Mutating an antibody against a Hypocreales short-chain dehydrogenase

The target is a short-chain dehydrogenase from Hypocreales, possibly a single domain of it: MPGISPIVLILGAGPKVGLPTAKAFASRGYKVAVAARSLNEADSTDSQLNIKSDFANPDDVVNAFVKVKRELGIPSVVIYNGMS

The starting antibody Fv, with heavy (HC) and light (LC) chains each numbered sequentially, is: VH: EVQLVESGGGLVQPGGSLRLSCAASGFTSDIYEMHWVRQAPGKGLEWVASIITDISLPSYADSVKGRFTISADTSKNTAYLQMNSLRAEDTAVYYCARSDYDSEGKLFGGMEYWGQGTLVTVSS VL: DIQMTQSPSSLSASVGDRVTITCRASQSIYNYLAWYQQKPGKAPKLLIYSASSLQSGVPSRFSGSRSGTDFTLTISSLQPEDFATYYCQQYYLFPYTFGQGTKVEIK

In silico complex, binder last:
């Protein structure tokens, strides 16, 4: 379908796994959102939405989903890179 | 015509439990946020809990964490609020409210639909 | 948690007056701000979402605006049916929070 990009939300985006995963999905045409503790939201780009999150706080998980839904739409893929 | 109807309110002693229901009808979307908002007599609105129904993730106000549980049964178009260990300060009218997503998957924002409320009184 | 400080807590105005109610967020919430009207004995009714977008069916005399973390609800010409309490609410981050409310009384 033209004009519809699939959306991935990556929860826990460390430089060794999460960020390379983000780049791989972006190269396949996904809109990418990344949620992690060390992210700077001001560094978001047209290709990657950054969400500062600390998964020790359950509201940060819920808030990551809310931000993705608002900014990008409903994600078709959700990836957990870390659990508390 | 869309409608939300709360039920299950009543009089209960401190330490007791109640389960509130919010029955939805006339809605066409299965993807929404459901909210419980309460208002103590003569006071303002207080958000209590929400659930994002497509991922079944809840969030709670600090004042109710560990005592209240929000859930939704999308097959019955009904949301629930299980209230345990009730206290006098939980006395309020409890409203359910709903926020729908648009066809592009974005939340419109705000609580678009409200029920008329159900009264919970916690008194010895 | 994001605190919403609403002012004034009450006001009196005459039919035809321009009424302004303000709400300040304790941190940036961008445009994720809603305004509600509540009449005695009734459920709240959504007026404004996304800080400035008018909900369907709401009279055009109602408007919302944002400047940074300061938000304003304006009623351009107060009508008798506008006697109510008005609440702002942020929906940027859980936990969601409401302002304390502003009671508008018609003189």
């Amino acid at each position: 379908m033209p004009g519809i990009s699939p959306i991935v939300l990556i929860l826990g985006a460390g430089p060794k796994v999460g960020l390379p995963t983000a780049k791989a999905f972006a190269s396949r045409g996904y809109k990418v959102a990344v949620a992690a503790r060390s992210l700077n939201e001001a560094d978001s780009t047209d290709s990657q939405l950054n969400i500062k999150s600390d998964f020790a706080n359950p509201d940060d998980v819920v808030n990551a989903f809310v931000k993705v839904k608002r900014e990008l739409g409903i994600p078709s893929v959700v990836i957990y890179n870390g659990m508390s | 015509e869309v409608q939300l109807v709360e039920s299950g309110g009543g009089l209960v002693q401190p330490g007791g439990s109640l389960r509130l229901s919010c029955a939805a009808s006339g809605f066409t979307s299965d993807i929404y946020e459901m909210h419980w908002v309460r208002q103590a007599p003569g006071k303002g609105l207080e958000w209590v809990a929400s659930i994002i129904t497509d991922i079944s993730l809840p969030s709670y106000a600090d004042s109710v964490k560990g005592r209240f549980t929000i859930s939704a049964d999308t097959s019955k178009n009904t949301a629930y609020l299980q209230m345990n260990s009730l206290r006098a300060e939980d006395t309020a009218v409890y409203y359910c409210a709903r926020s729908d997503y648009d066809s592009e998957g974005k939340l419109f924002g705000g609580m678009e639909y409200w029920g008329q409320g159900t009264l919970v009184t916690v008194s010895s | 948690d994001i605190q919403m400080t609403q002012s004034p807590s009450s006001l009196s105005a005459s039919v035809g007056d321009r009424v302004t109610i303000t709400c300040r967020a304790s941190q940036s919430i961008y445009n994720y701000l809603a305004w509600y009207q509540q009449k005695p004995g009734k459920a709240p009714k959504l007026l404004i979402y996304s800080a400035s977008s008018l909900q369907s069916g709401v009279p055009s005399r109602f408007s919302g605006s944002r400047s940074g973390t300061d938000f304003t609800l304006t009623i351009s010409s107060l009508q008798p049916e506008d006697f109510a309490t008005y609440y702002c609410q942020q929906y940027y981050l859980f936990p969601y929070t409401f302002g304390q409310g502003t009671k508008v009384e018609i003189k």

Nothing here is measured in a lab; all structures and binding effects are computational predictions.

Is HC L57K/L107I with LC Y32I bad news for binding? Yes, predicted binding suffers badly, and no reliable pose emerges. In the starting design, our first baseline, HC L57 in CDR-H2 rests on target V62 and F65, LC Y32 in CDR-L1 lies against target R70 and hydrogen-bonds to E71, and HC L107 in CDR-H3 has no stable contact. Putting a charge on a greasy patch and removing a hydrogen bond could both hurt.

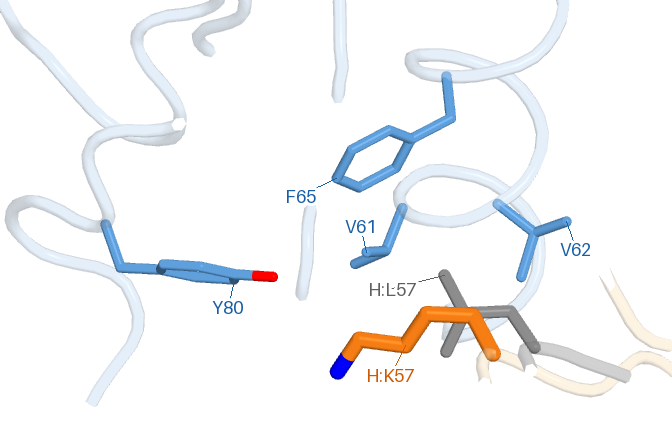
HC L57K beside target V61, V62, F65 and Y80, with the old side chain gray, the new one orange and target residues blue. Dashes in these pictures mark polar contacts in a single prediction; only those that persist from model to model count as bonds in the text.

Does HC I55D increase binding, decrease it or leave it unchanged? It increases predicted binding and becomes the baseline. This CDR-H2 position trades hydrophobic contact with target F65 for a salt bridge to target K69, which already pairs with HC D54. A second acid seems to suit that lysine, though other contacts shift too, including a new bridge from HC E33 to target R70.

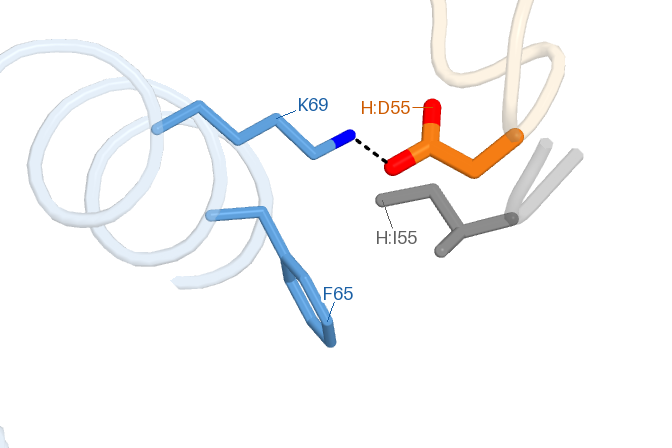
HC I55D with target F65 and K69.

Would LC L93R tighten or loosen the grip? Tighten it, the prediction says, so it joins the baseline. The CDR-L3 leucine only grazes target N63 and K67. Arginine lies along N63, forms a salt bridge with target D60 and hydrogen-bonds to the backbone of target K52, so its reach and charge probably explain the gain.

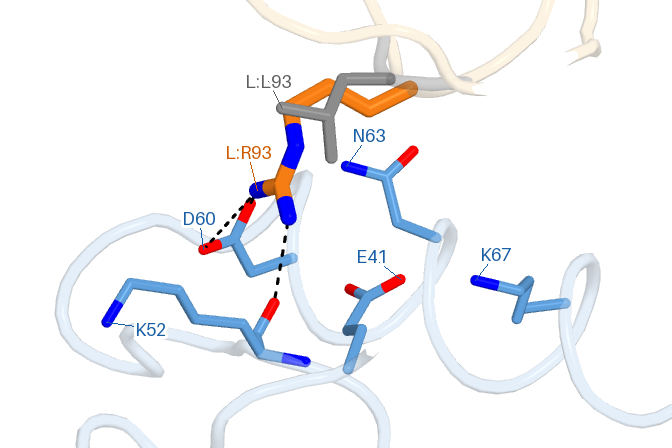
LC L93R with target E41, K52, D60, N63 and K67.

Is HC L57V/L107Q with LC Y91S harmful or helpful? Very harmful in the model, which finds no convincing pose. In the baseline, HC L57 covers target V62 and F65, HC L107 now leans on target K69 with a hydrogen bond between their backbones, and LC Y91 in CDR-L3 holds target R70. Smaller or more polar replacements could weaken any of these.

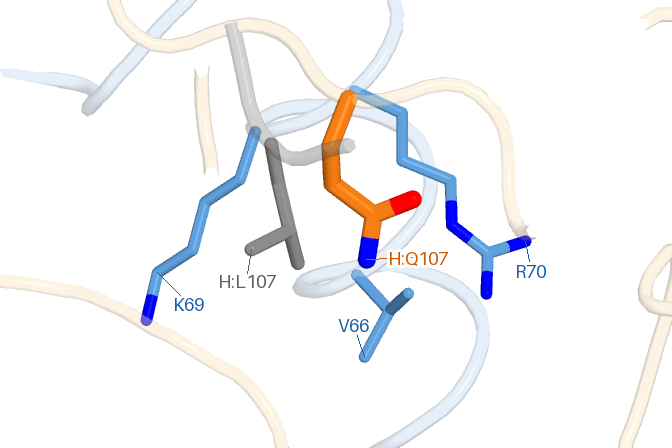
HC L107Q with target V66, K69 and R70.

Does HC S59D improve, impair or maintain binding? It is predicted to impair it severely. The CDR-H2 serine hydrogen-bonds to target D59, whereas aspartate sets one negative charge against another. HC D62 also ends up near that target acid, so repulsion is the likely cause.

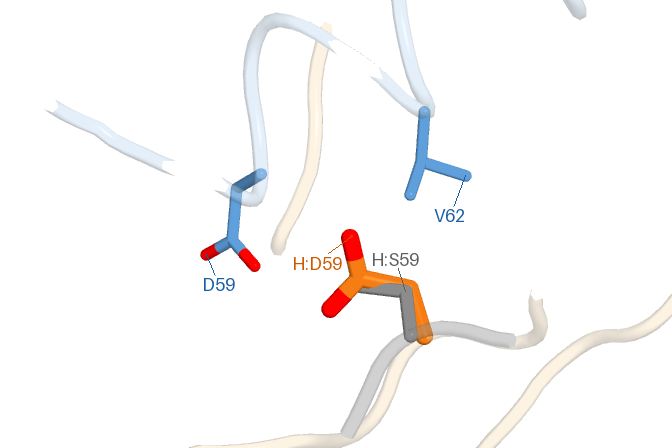
HC S59D with target D59 and V62.

What does HC S59N/Y101F/L107P do to the bound state? It strongly destabilises the modelled complex, leaving no dependable pose. The mutations alter the hydrogen-bond partner of target D59, strip the hydroxyl from a CDR-H3 ring lying on target K69 and I74, and replace the leucine on K69. Proline restricts the backbone and lacks an amide hydrogen, making it a suspect, but the three effects cannot be separated.

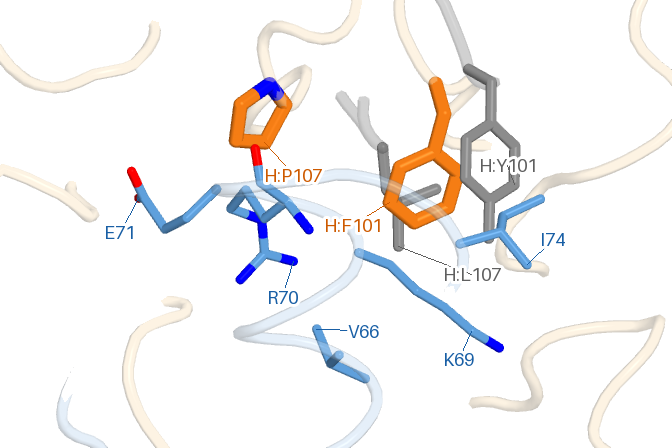
HC Y101F/L107P, laid onto the baseline pose, with target V66, K69, R70, E71 and I74.

Is HC L107F bad news, then? Yes, predicted binding falls sharply, and the antibody has no clear placement. Phenylalanine is hydrophobic like leucine, but its broad, rigid ring may not fit where the loop's backbone meets target K69.

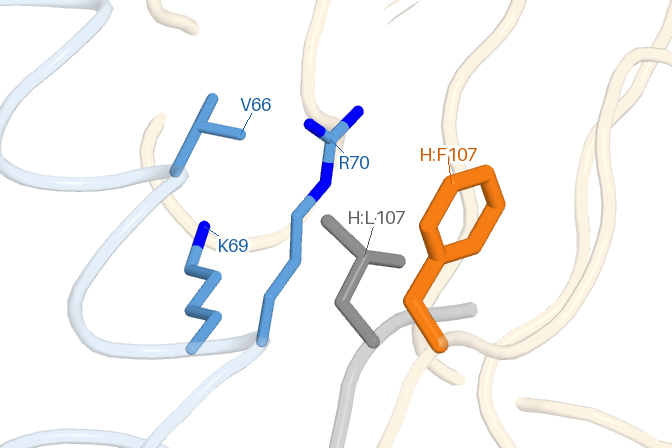
HC L107F with target V66, K69 and R70.

Does binding go up, go down or stay level with HC I52Y? It goes far down in the prediction. This CDR-H2 isoleucine touches target V66 and K69, while tyrosine keeps only K69. The ring may be too bulky to sit against the helix, though one lost contact hardly explains so large a drop.

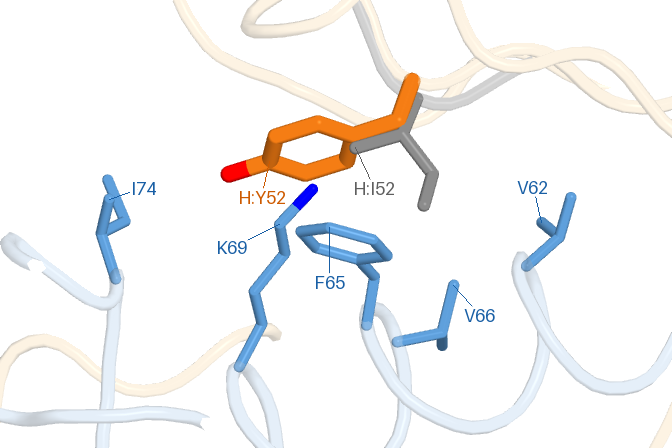
HC I52Y with target V62, F65, V66, K69 and I74.

Would HC L107Y make the grip tighter or looser? Much looser, as modelled, with no trustworthy pose. Both aromatics tried in place of this leucine fail on their own, which suggests that space beside target K69 is tight.

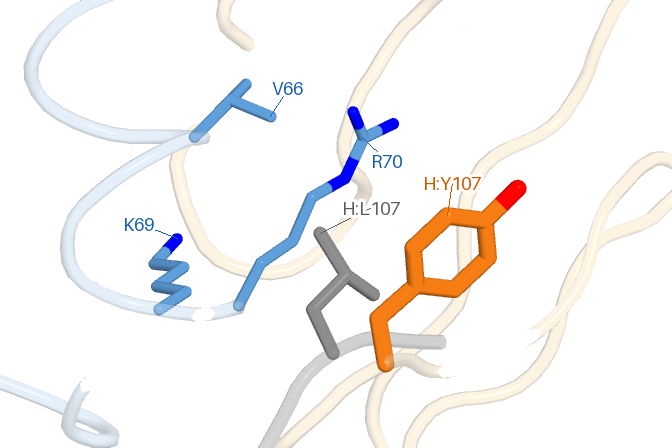
HC L107Y with target V66, K69 and R70.

Does LC Y92F harm or help the complex? Neither; it is predicted to be roughly neutral, and the baseline stays. Without its hydroxyl, this CDR-L3 ring loses a hydrogen bond to target E41. It still touches E41 and adds contact and a backbone hydrogen bond with target K67, which may compensate.

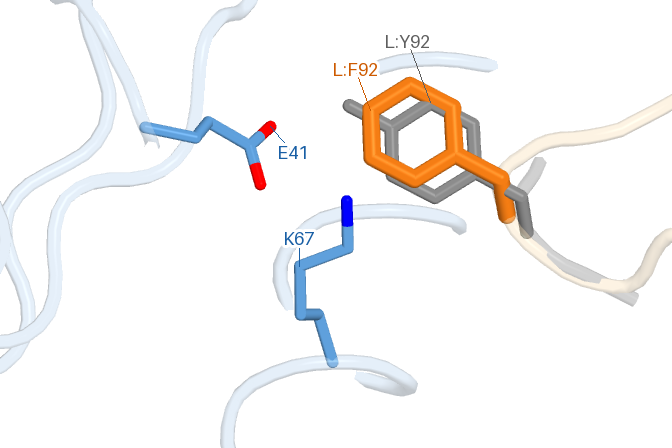
LC Y92F with target E41 and K67.

Is HC K106R with LC R93L/F94P likely to improve, impair or maintain binding? The prediction is a heavy impairment, without a credible pose. HC K106 in CDR-H3 normally spans target R70, E71 and L72, and LC F94 in CDR-L3 covers target D59, V62, N63 and V66. Proline removes that ring and may distort the loop, while LC R93L gives up the bridge to target D60. Any of the three could contribute.

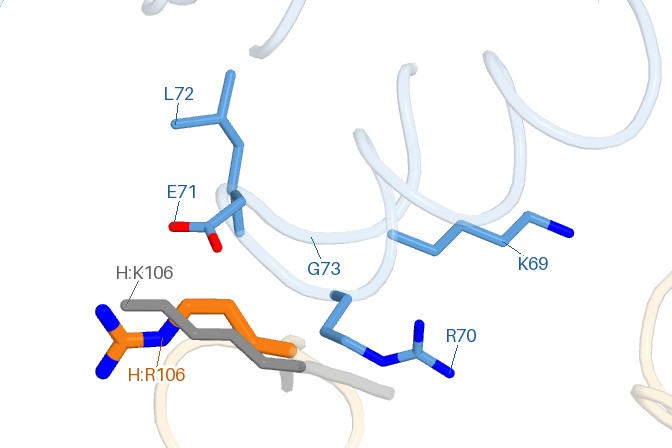
HC K106R with target K69, R70, E71, L72 and G73.

How does LC F94Y affect the bound state? The computed bound state is about as stable as before, so we keep phenylalanine. Tyrosine loses contact with target D59 but retains V62, N63, V66 and the backbone hydrogen bond to N63. The ring appears to do the work, and the hydroxyl is tolerated.

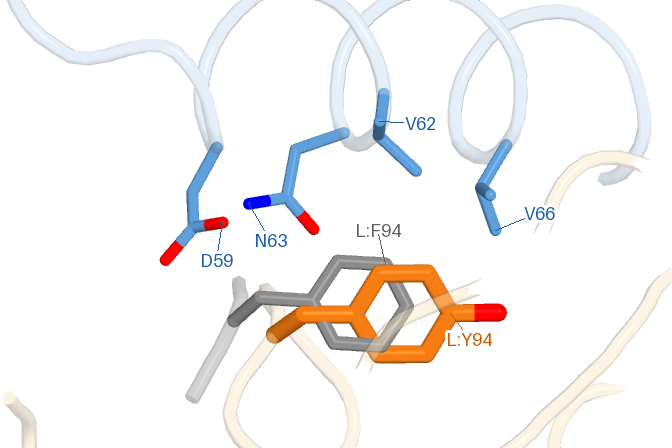
LC F94Y with target D59, V62, N63 and V66.

Is HC I52T with LC Y32D/R93L bad news? No, it's neutral news for predicted binding, and the baseline stands. HC T52 swaps hydrophobic contacts for a hydrogen bond to target K69. LC D32 loses the tyrosine's contacts and sits near the like charge of target E71, while LC L93 keeps only target N63. The contacts don't explain why these losses cost so little, but the arginine is evidently dispensable in this combination.

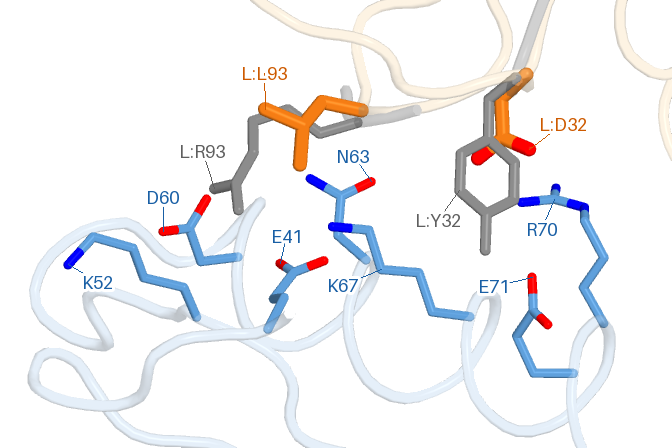
LC Y32D/R93L with target E41, K52, D60, N63, K67, R70 and E71.

Is binding increased, decreased or unchanged by HC D55Y? Decreased, according to the model. Tyrosine settles on target F65 and V78 but gives up the bridge to K69, and the bridges from HC E33 to target R70 and HC K65 to target D59 also go. Aspartate now beats both isoleucine and tyrosine, suggesting that charge pairing matters more here than hydrophobic contact.

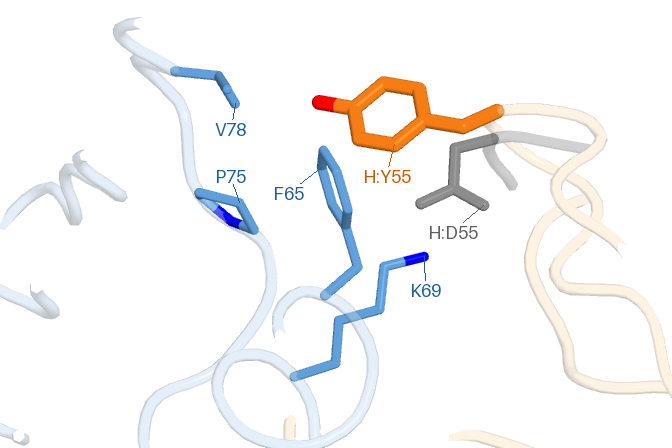
HC D55Y with target F65, K69, P75 and V78.

Would HC G105S/G109W with LC F94S tighten or loosen the hold? It is expected to loosen it greatly, and no firm pose is found. Both CDR-H3 glycines merely brush the target, around K69 and R70, so added side chains might crowd or reshape the loop. Serine also removes the LC ring covering target V62 and V66. No single cause is isolated.

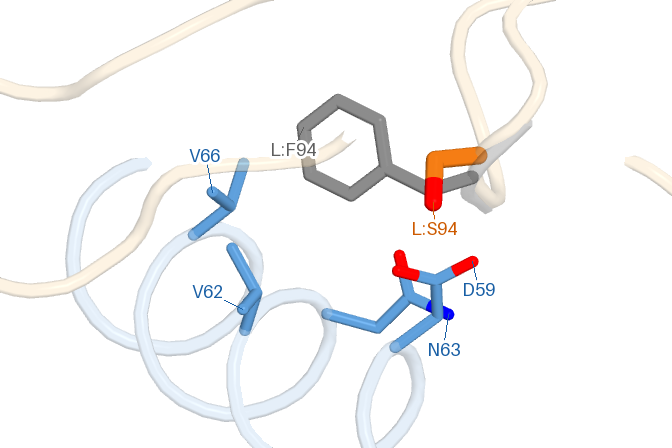
LC F94S, laid onto the baseline pose, with target D59, V62, N63 and V66.

Is HC E33Q with LC Y32E/Y92E harmful or helpful? Helpful, by prediction, and all three enter the baseline. HC Q33 in CDR-H1 surrenders the bridge to target R70, but LC E32 pairs with both R70 and K67, and LC E92 also bridges to K67. These pairings plausibly outweigh the new acids' closeness to target E71 and E41, though the credit belongs to the set.

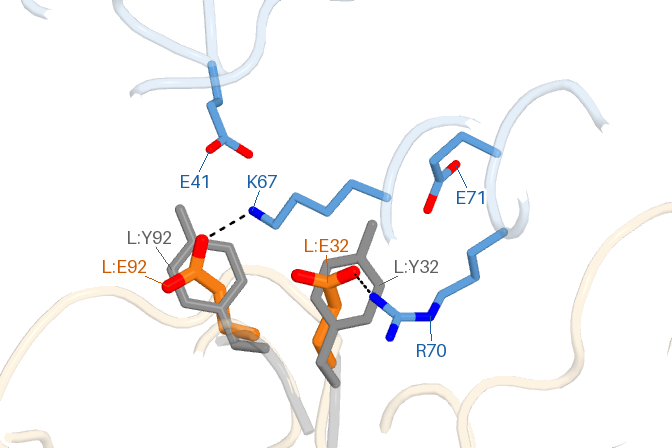
LC Y32E/Y92E with target E41, K67, R70 and E71.

Does LC E92W improve, impair or maintain binding? It likely maintains predicted binding, so glutamate stays. Tryptophan loses the bridge to target K67 but removes the like-charge pairing with target E41, lies against both residues and makes a backbone hydrogen bond with K67. An acid does not seem essential here.

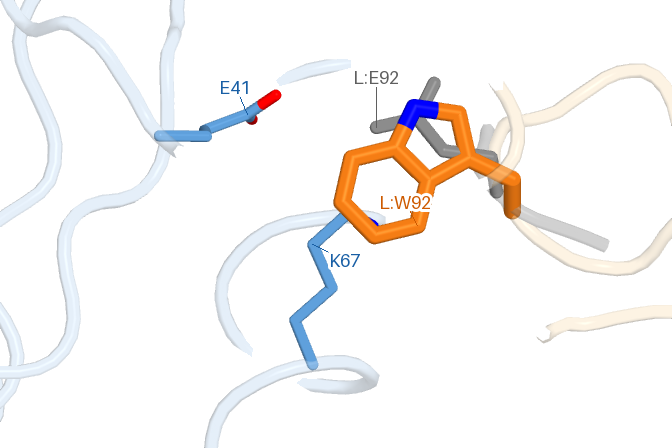
LC E92W with target E41 and K67.

The best design carries HC E33Q/I55D and LC Y32E/Y92E/L93R. It is predicted to bind far better than the start, with moderate confidence in the modelled interface.

Its sequence is: VH: EVQLVESGGGLVQPGGSLRLSCAASGFTSDIYQMHWVRQAPGKGLEWVASIITDDSLPSYADSVKGRFTISADTSKNTAYLQMNSLRAEDTAVYYCARSDYDSEGKLFGGMEYWGQGTLVTVSS VL: DIQMTQSPSSLSASVGDRVTITCRASQSIYNELAWYQQKPGKAPKLLIYSASSLQSGVPSRFSGSRSGTDFTLTISSLQPEDFATYYCQQYERFPYTFGQGTKVEIK

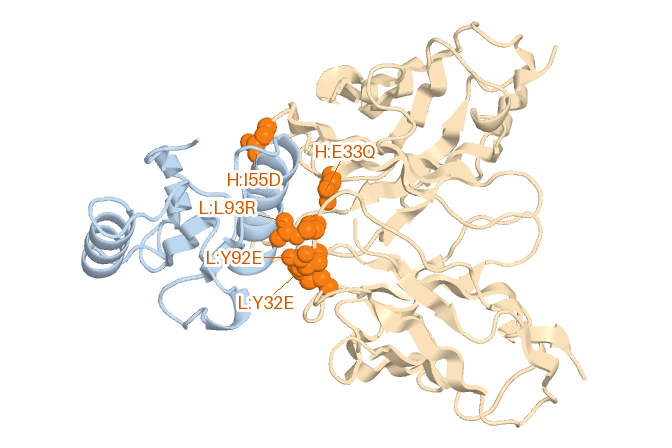
The final complex, with the target pale blue, the antibody pale orange and side chains that differ from the start as orange spheres.

For this target, the predictions favor matching the charges along the helix from D59 to L72 while covering its hydrophobic patch. Its basic residues suit acids: HC D54 and D55 for target K69, and LC E32 for target K67 and R70. Its acidic end suits bases and hydrogen-bond donors: HC S59 and framework HC K65 for target D59, and LC R93 for target D60.

Between these, the models favor HC L57 on target V62 and F65, an aromatic ring at LC 94 over target V62 and V66, and a modestly sized side chain at HC 52. HC Y101, K106 and L107, with LC Y91, cover the end of the helix and the loop beyond it, while LC 92 accepts either an acid or an aromatic. The clearest things to avoid are an acid at HC 59, tyrosine at HC 52 or 55, and phenylalanine or tyrosine at HC 107.